# Mutational analysis of a nanobody designed against ribosomal protein eL30

The target was large ribosomal subunit protein eL30 from Hadesarchaea archaeon.

Target sequence: MDMEKELARAMQTGKVVLGTDRSLKAVKRGEAKLVILASNCPEDVADDFKHYSKISELKVIHLDKNSRELGIICGVPFTVNVLAVIDPGDSAILSAVGSG

Starting nanobody, numbered sequentially along the chain: DVQLVESGGGLVNPGGSLRLSCAASGRTSSIYWMGWFRQAPGKEREFVVAIFGGGNTVDAVSLEGRFTISRDNAKNTVYLQINSLRPEDTAVYYCASLVPRGGAYYPPDGAEYYWGQGTLVTVSS

Structure prediction before any mutation:
Amino acid sequence: MDMEKELARAMQTGKVVLGTDRSLKAVKRGEAKLVILASNCPEDVADDFKHYSKISELKVIHLDKNSRELGIICGVPFTVNVLAVIDPGDSAILSAVGSG
Amino acid sequence: DVQLVESGGGLVNPGGSLRLSCAASGRTSSIYWMGWFRQAPGKEREFVVAIFGGGNTVDAVSLEGRFTISRDNAKNTVYLQINSLRPEDTAVYYCASLVPRGGAYYPPDGAEYYWGQGTLVTVSS
């Protein structure tokens, strides 16, 4: 499964929020279905999201891509430490994570 | 082979508002996102905001939500609403689009940026 292609498809056809603060807000509102962390996401930031995955059905994964690479995958000209998928759109991104 | 034409720039007072427009033509069905950058005098061009094909939007956190993008799909036009204008918002504002090459669904190596000519926004001090 190509997680990078599915993320790009979710960016284009679904609803994905980028950035630590916006992702955390989406998680707190119960809107997020998946959180993806860059490989170099600061540990204290990652721990906040992992806490929510323990008390809810939210899935949180690390992608083996640093924040610059994750930005490129999303098609944006800035680094992305954290993103939250609210609506997968036409992507299979939620199914790909669940098969793991 | 996407053409972008901006309009709506001008001189405004601090605290005012301005709406910029960008009309796209050509191979518009291939656009991954449309958006806005700006370049202040003596500074590097910086990202402002973008809207993706399905309506998902992304903006620069440093702009604190003062910049809002919207789209009229029937006209292939995006709009940038700029509120609470400050002198530091003075810049040339460029419409931009990202177009995946061929049948690719995502960058990295298969996408191109297309740029408009720029429209000047001046906020008097």
């Amino acid at each position: 499964m190509d997680m990078e292609k599915e993320l790009a498809r979710a960016m284009q056809t679904g609803k994905v929020v980028l950035g630590t603060d916006r992702s955390l807000k989406a998680v707190k509102r119960g809107e997020a279905k998946l959180v993806i962390l860059a490989s170099n996401c600061p540990e204290d930031v990652a721990d906040d999201f992992k806490h929510y995955s323990k008390i809810s059905e939210l899935k949180v994964i690390h992608l083996d891509k640093n924040s610059r690479e994750l930005g490129i995958i999303c098609g944006v000209p800035f680094t992305v430490n954290v993103l939250a998928v609210i609506d997968p759109g036409d992507s299979a991104i939620l199914s790909a994570v669940g098969s793991g | 082979d996407v053409q972008l034409v901006e309009s709506g720039g001008g001189l405004v007072n601090p605290g005012g508002s301005l709406r910029l427009s960008c009309a796209a033509s050509g191979r518009t069905s291939s656009i991954y996102w449309m958006g806005w950058f700006r370049q202040a005098p003596g500074k590097e061009r910086e990202f402002v905001v973008a809207i993706f094909g399905g309506g998902n939007t992304v903006d620069a956190v440093s702009l604190e939500g003062r910049f809002t993008i919207s789209r009229d799909n029937a006209k292939n036009t995006v709009y940038l609403q700029i509120n609470s204008l400050r002198p530091e918002d003075t810049a040339v504002y460029y419409c931009a689009s990202l177009v995946p090459r061929g049948g690719a669904y995502y960058p990295p190596d298969g996408a191109e940026y297309y740029w408009g000519q720029g429209t000047l926004v001046t906020v008097s001090s």

All structures and binding outcomes were computed predictions, and none came from measurement.

## 1. Y32→I, P108→S and D109→L

In the binder, Y32 of CDR1 hydrogen-bonded to the backbone of target A8 and lay against target Q12. In CDR3, P108 grazed target I72 and D109 made no lasting contact. Given Y32→I, P108→S and D109→L, the variant was expected to surpass the starting nanobody in binding, and it became the parent sequence.

I32 only brushed target Q12, S108 and L109 had no steady partners, and binder V58 left target F78. These contacts did not explain the gain.

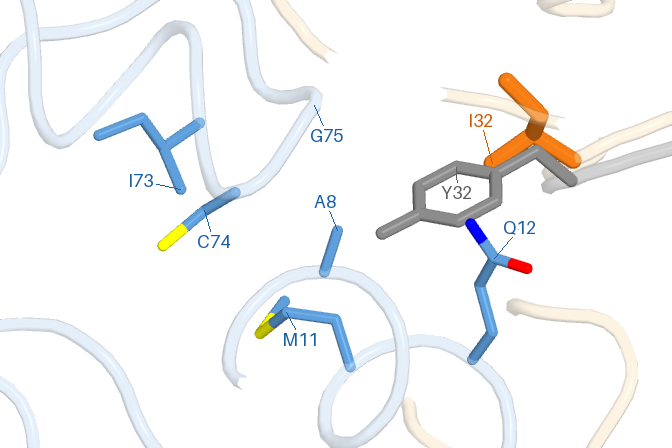
Y32→I near target A8 and Q12, with the old side chain gray, the new one orange and target residues blue. In every panel, a dashed line is a polar contact in that particular model; the text counts only contacts that most of the models share.

## 2. Y106→S, P107→E and Y113→D

In CDR3, Y106 rested on target K5 and P107 on target I73, while Y113 grazed target P77. With Y106→S, P107→E and Y113→D made, the parent sequence was predicted to remain by far the better binder.

The pose shifted, and none of the new residues held a contact. Replacing several rings with polar or acidic groups probably cost packing, although no single mutation could be blamed.

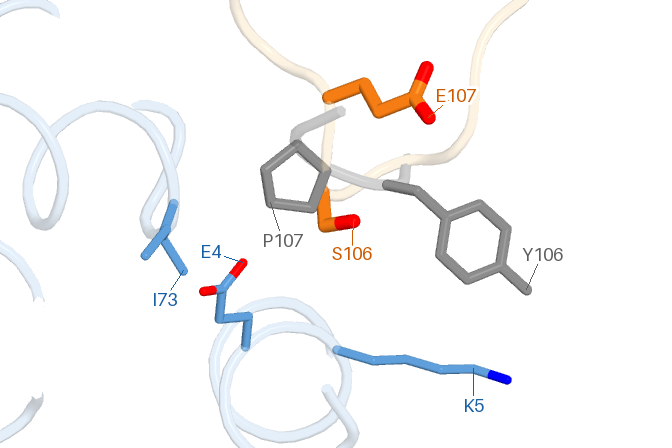
Y106→S and P107→E beside target E4, K5 and I73.

## 3. F52→N and N56→V

In CDR2, F52 packed against target M11 and Q12, and N56 hydrogen-bonded to the backbone of target M11 and V16. Grafting F52→N and N56→V onto the parent sequence greatly loosened its predicted grip.

No reliable pose emerged. Asparagine lacks the ring's nonpolar surface and valine's side chain cannot hydrogen-bond, so either loss may have mattered.

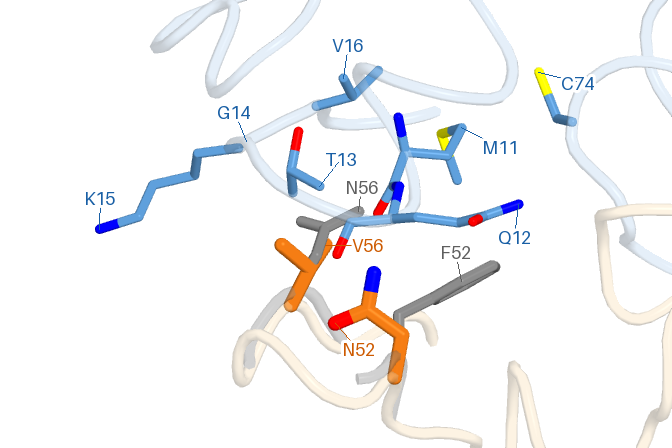
F52→N and N56→V laid onto the parent pose, near target M11, Q12 and V16.

## 4. I32→M and F52→L

Binder I32 skimmed target Q12, while F52 sat against target M11 and Q12. Introduced into the parent sequence, I32→M and F52→L produced a large loss in predicted binding.

The nanobody could not be placed with confidence. Leucine may have been a poor substitute for the flat aromatic ring, though an effect of M32 was not excluded.

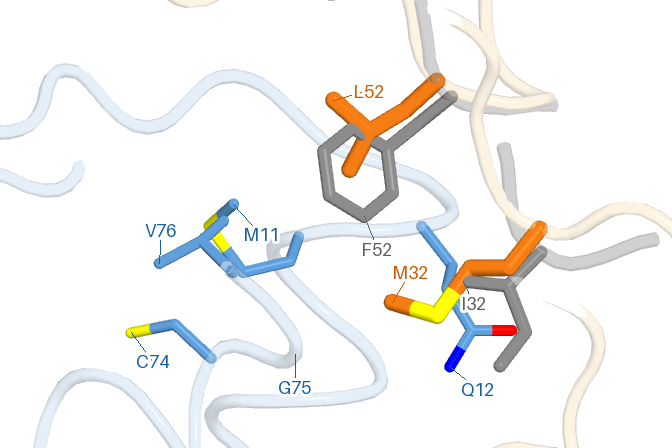
I32→M and F52→L near target M11 and Q12.

## 5. W33→S, N56→W and Y105→N

Binder W33, N56 and Y105 hydrogen-bonded to the target backbone: W33 at G75, N56 at M11 and V16, and Y105 at I72. Y105 also leaned on target G75. The W33→S, N56→W and Y105→N variant was predicted to be far less able to bind.

It had no dependable pose. Shorter side chains may have failed to reach the backbone, or tryptophan may have crowded position 56.

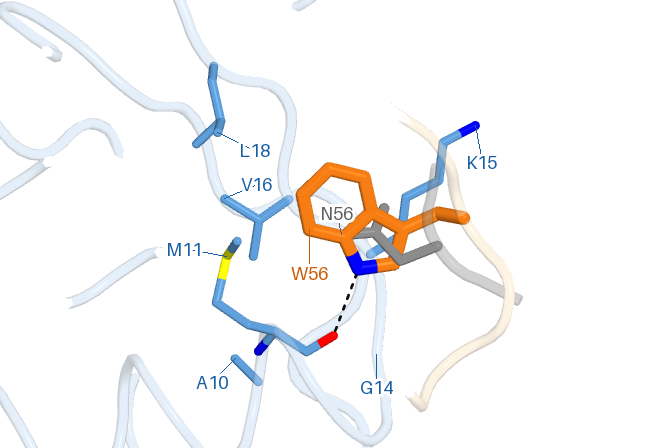
N56→W near target M11, K15 and V16.

## 6. F52→G and G53→R

In CDR2, F52 covered target M11 and Q12, and G53 lightly touched the latter. Given F52→G and G53→R, the design was expected to fall far short of the parent sequence in binding.

No convincing complex formed. Removing the ring and adding a bulky, charged neighbor were both plausible causes.

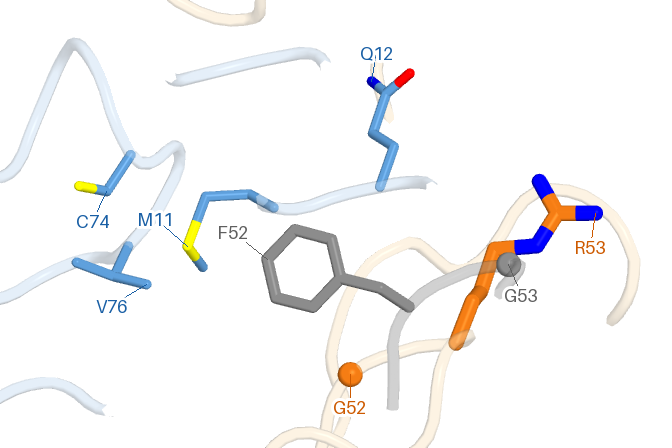
F52→G and G53→R beside target M11 and Q12.

## 7. Y106→T

Binder Y106 lay against K5 on a target helix. With Y106→T in place, the variant was predicted to match the parent sequence, which was retained.

T106 made no stable contact, but binder Y105 gained packing against target A8, possibly compensating.

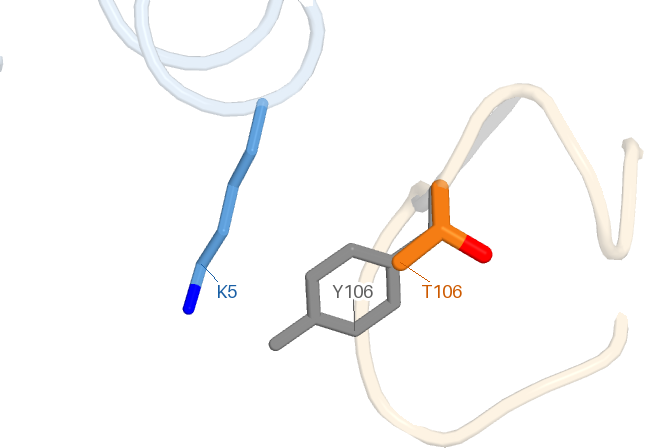
Y106→T beside target K5.

## 8. I32→Y

Binder I32 made only glancing contact with target Q12. Grafting the reversion I32→Y onto the parent sequence left its modelled grip about unchanged, and it was not kept.

Y32 again bonded to the backbone of target A8 and packed against target Q12, and binder V58 returned to target F78. Isoleucine alone therefore seemed unlikely to explain the gain in design 1.

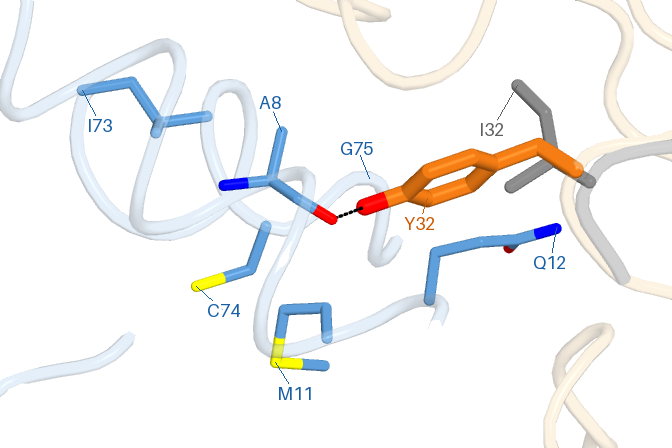
I32→Y near target A8 and Q12.

## 9. W33→Q

W33 in CDR1 hydrogen-bonded to the backbone of G75 in a target loop. Introduced into the parent sequence, W33→Q produced essentially no change in predicted binding and was not adopted.

Q33 kept that bond, and the backbones of binder I32 and G53 gained bonds to target Q12. A hydrogen-bond donor with enough reach apparently mattered more than aromatic bulk.

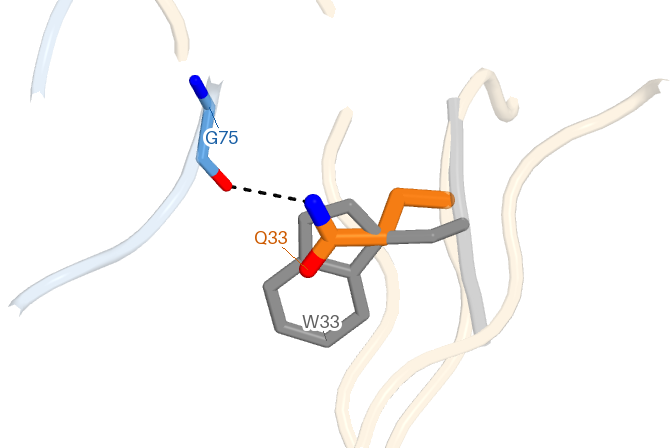
W33→Q beside target G75.

## 10. N56→Q

Binder N56 bonded to the backbone of target M11 and V16. The N56→Q variant was predicted to be better able to bind, and it became the parent sequence.

Q56 preserved these bonds and added packing against target K15, probably through its extra methylene. Binder I32 and G53 gained backbone bonds to target Q12, which binder F52 no longer packed against, and binder V58 met target F78.

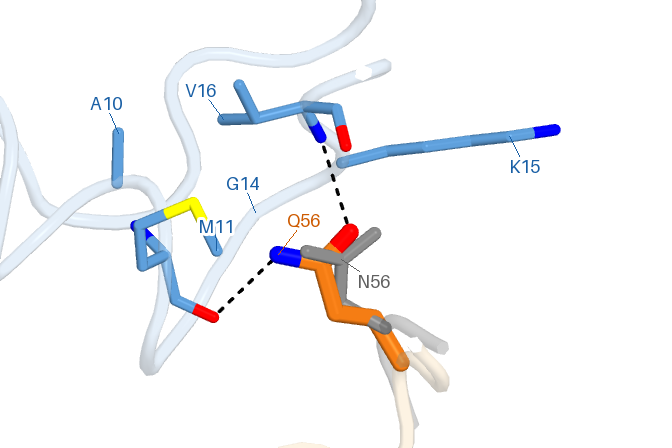
N56→Q near target M11, K15 and V16.

## 11. T57→I and Y106→T

T57 in CDR2 had no steady partner, whereas binder Y106 rested on target K5 and A8. Given T57→I and Y106→T, the design was expected to roughly equal the parent sequence in binding, and it was set aside.

Neither new residue engaged the target. Binder Y105 gained packing with target A8 and a bond to the backbone of target I72, perhaps offsetting losses elsewhere. Binder I32 and G53 lost their bonds to target Q12, with I32 packing there instead, and binder P107 left target G75.

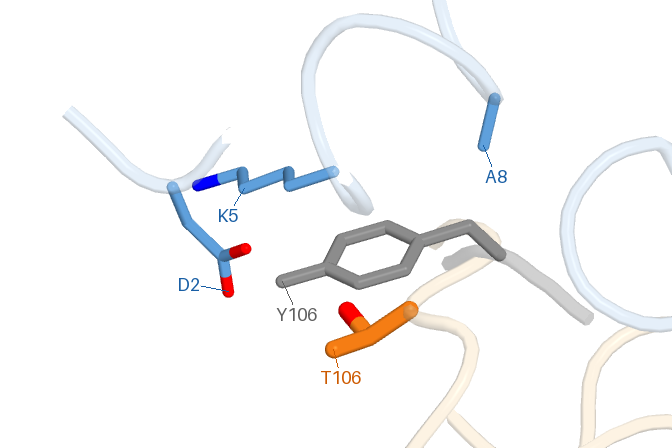
Y106→T near target D2, K5 and A8.

## 12. G53→H

The backbone of binder G53 hydrogen-bonded to target Q12. With G53→H made, the parent sequence was predicted to stay the better binder.

H53 merely grazed target Q12, although binder Y106 gained a bond to target R9. Adding a side chain may have disturbed the close approach of CDR2.

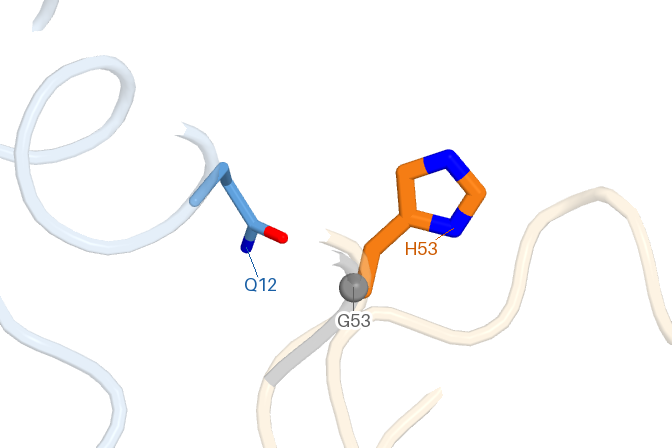
G53→H beside target Q12.

## 13. G53→A

G53→A added only a methyl group to the binder glycine that bonded to target Q12. Grafting it onto the parent sequence loosened the predicted grip.

A53 also lost the bond and scarcely reached target Q12. Since small and large replacements both fared worse, the loop probably depended on glycine's compactness or backbone freedom.

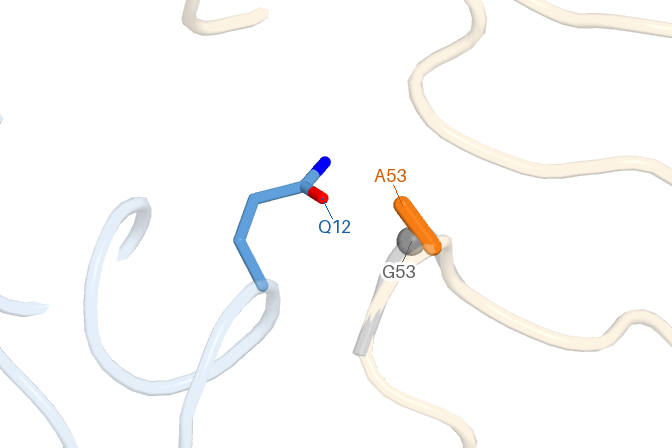
G53→A beside target Q12.

## 14. P100→L and L109→Q

Neither P100 nor L109 in CDR3 consistently touched the target. Introduced together, P100→L and L109→Q produced a gain in predicted binding, giving a new parent sequence.

Both positions stayed out of steady contact, while binder Y106 gained a hydrogen bond to target D2 and packing against target E4. An indirect effect on loop shape was possible, but the contacts did not establish the cause.

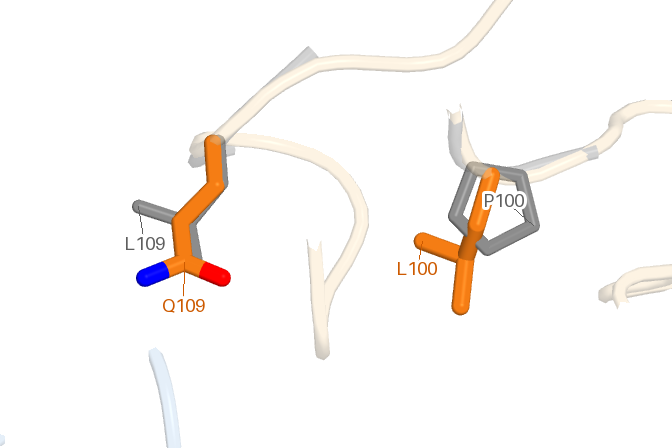
P100→L and L109→Q, with no target residue close enough to draw.

## 15. I32→V and D59→G

Binder I32 bonded through its backbone to target Q12. D59 in CDR2 made a backbone hydrogen bond and a salt bridge with target R22. The I32→V and D59→G variant was predicted to be about as able to bind as the parent sequence, which was kept.

The backbone bonds survived, suggesting that the lost salt bridge contributed little.

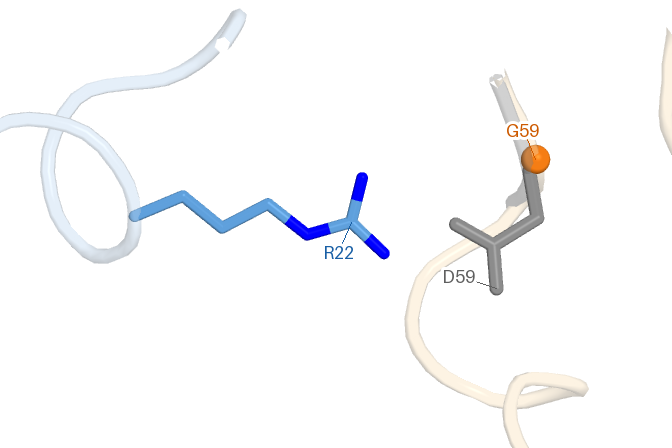
D59→G beside target R22.

## 16. I32→F and Y106→S

Binder I32 bonded to target Q12, while Y106 bonded to target D2 and lay across target E4, K5 and A8. Given I32→F and Y106→S, the design was expected to bind about as well as the parent sequence, and it was not carried forward.

S106 only skimmed target E4 and A8. New packing by F32 against target A8 and Q12, and by binder Y105 against target K5, may have made up the difference.

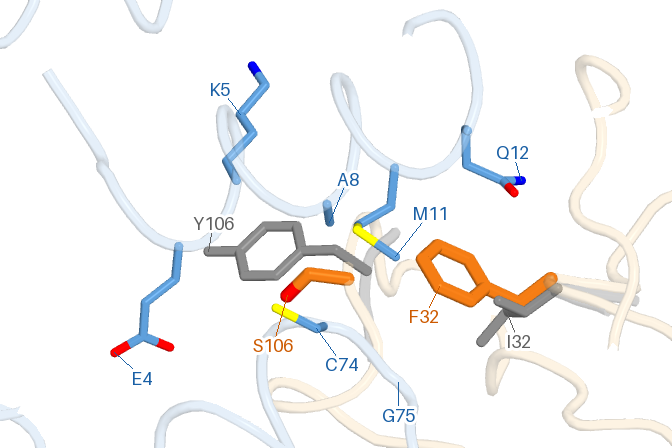
I32→F and Y106→S near target E4, K5, A8 and Q12.

## 17. G54→S, L98→D and S108→A

G54 in CDR2 shared a backbone-to-backbone bond with target Q12. In CDR3, L98 rested on target G75, and S108 bonded to target E4 and touched target I73. With G54→S, L98→D and S108→A made, the parent sequence was predicted to be much the better binder.

No trustworthy pose was obtained. A constrained CDR2, a buried charge at position 98 or the missing hydroxyl at 108 could each have contributed.

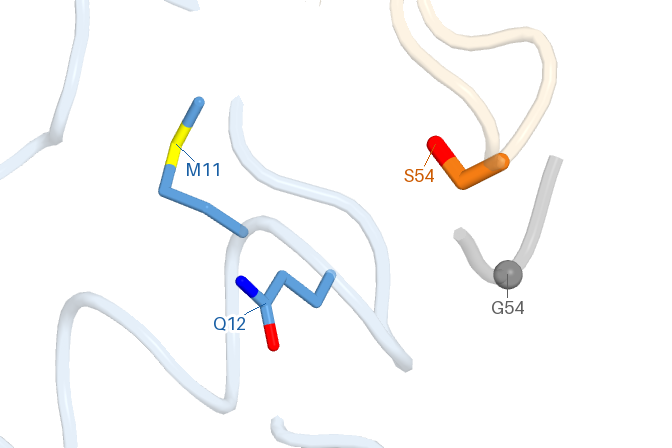
G54→S near target M11 and Q12.

## 18. I32→T, Y106→K and S108→T

Binder I32, Y106 and S108 hydrogen-bonded to target Q12, D2 and E4, respectively. Y106 also covered target E4, K5 and A8, and S108 touched target I73. Grafting I32→T, Y106→K and S108→T onto the parent sequence sharply loosened its modelled grip.

T32 kept its backbone bond, K106 formed salt bridges with target D2 and E4, and T108 packed against target I72. Binder F52 and Y105 gained contacts with target V76 and K5, respectively, but binder L98 left target G75. CDR3 may have seated less well, though the contacts did not explain so large a loss.

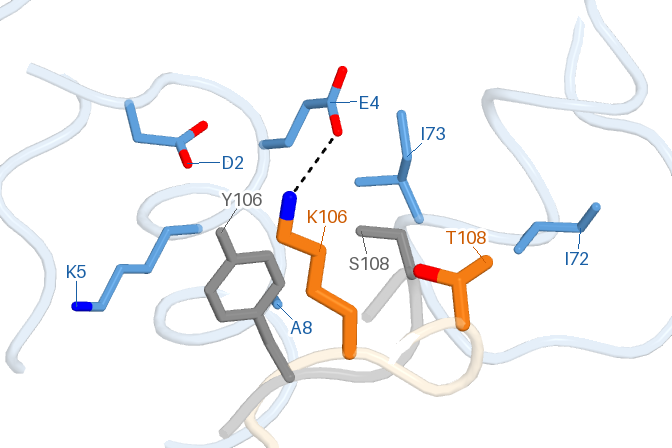
Y106→K and S108→T near target D2, E4, I72 and I73.

## Final design and interface preferences

Design 14 was the best overall and was predicted to bind far better than the starting nanobody. It carried Y32→I, N56→Q, P100→L, P108→S and D109→Q, and its interface was modelled with confidence.

Final sequence: DVQLVESGGGLVNPGGSLRLSCAASGRTSSIIWMGWFRQAPGKEREFVVAIFGGGQTVDAVSLEGRFTISRDNAKNTVYLQINSLRPEDTAVYYCASLVLRGGAYYPSQGAEYYWGQGTLVTVSS

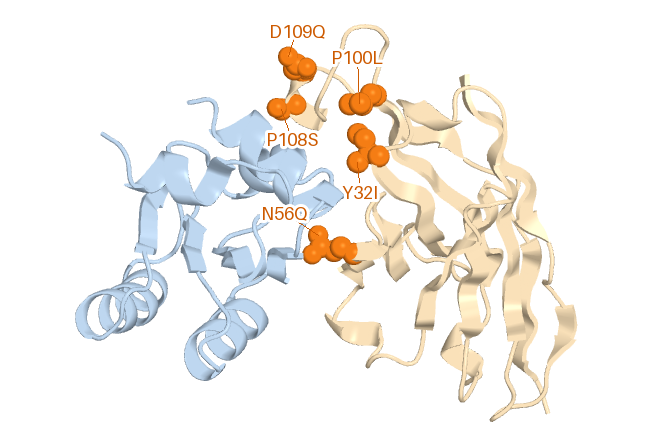
The final complex, with the target pale blue, the binder pale orange and side chains that differ from the start as orange spheres.

The predictions favored a CDR2 fitted closely to target M11 through V16, with phenylalanine at binder position 52, glycine at 53 and glutamine at 56. Every design that replaced F52 lost its pose, although each carried another mutation. At target G75, the models favored a hydrogen-bond donor at binder position 33, either tryptophan or glutamine, and probably nonpolar leucine at 98. Framework F37 and F47 covered target P77 but were never varied.

Binder positions 32, 59 and 106 tolerated some substitutions, and salt bridges brought no evident benefit. The predictions argued against adding a side chain at 53 or removing the ring at 52. Less certainly, because the mutations came in groups, they disfavored replacing binder G54 or placing acidic residues at 98, 107 and 113.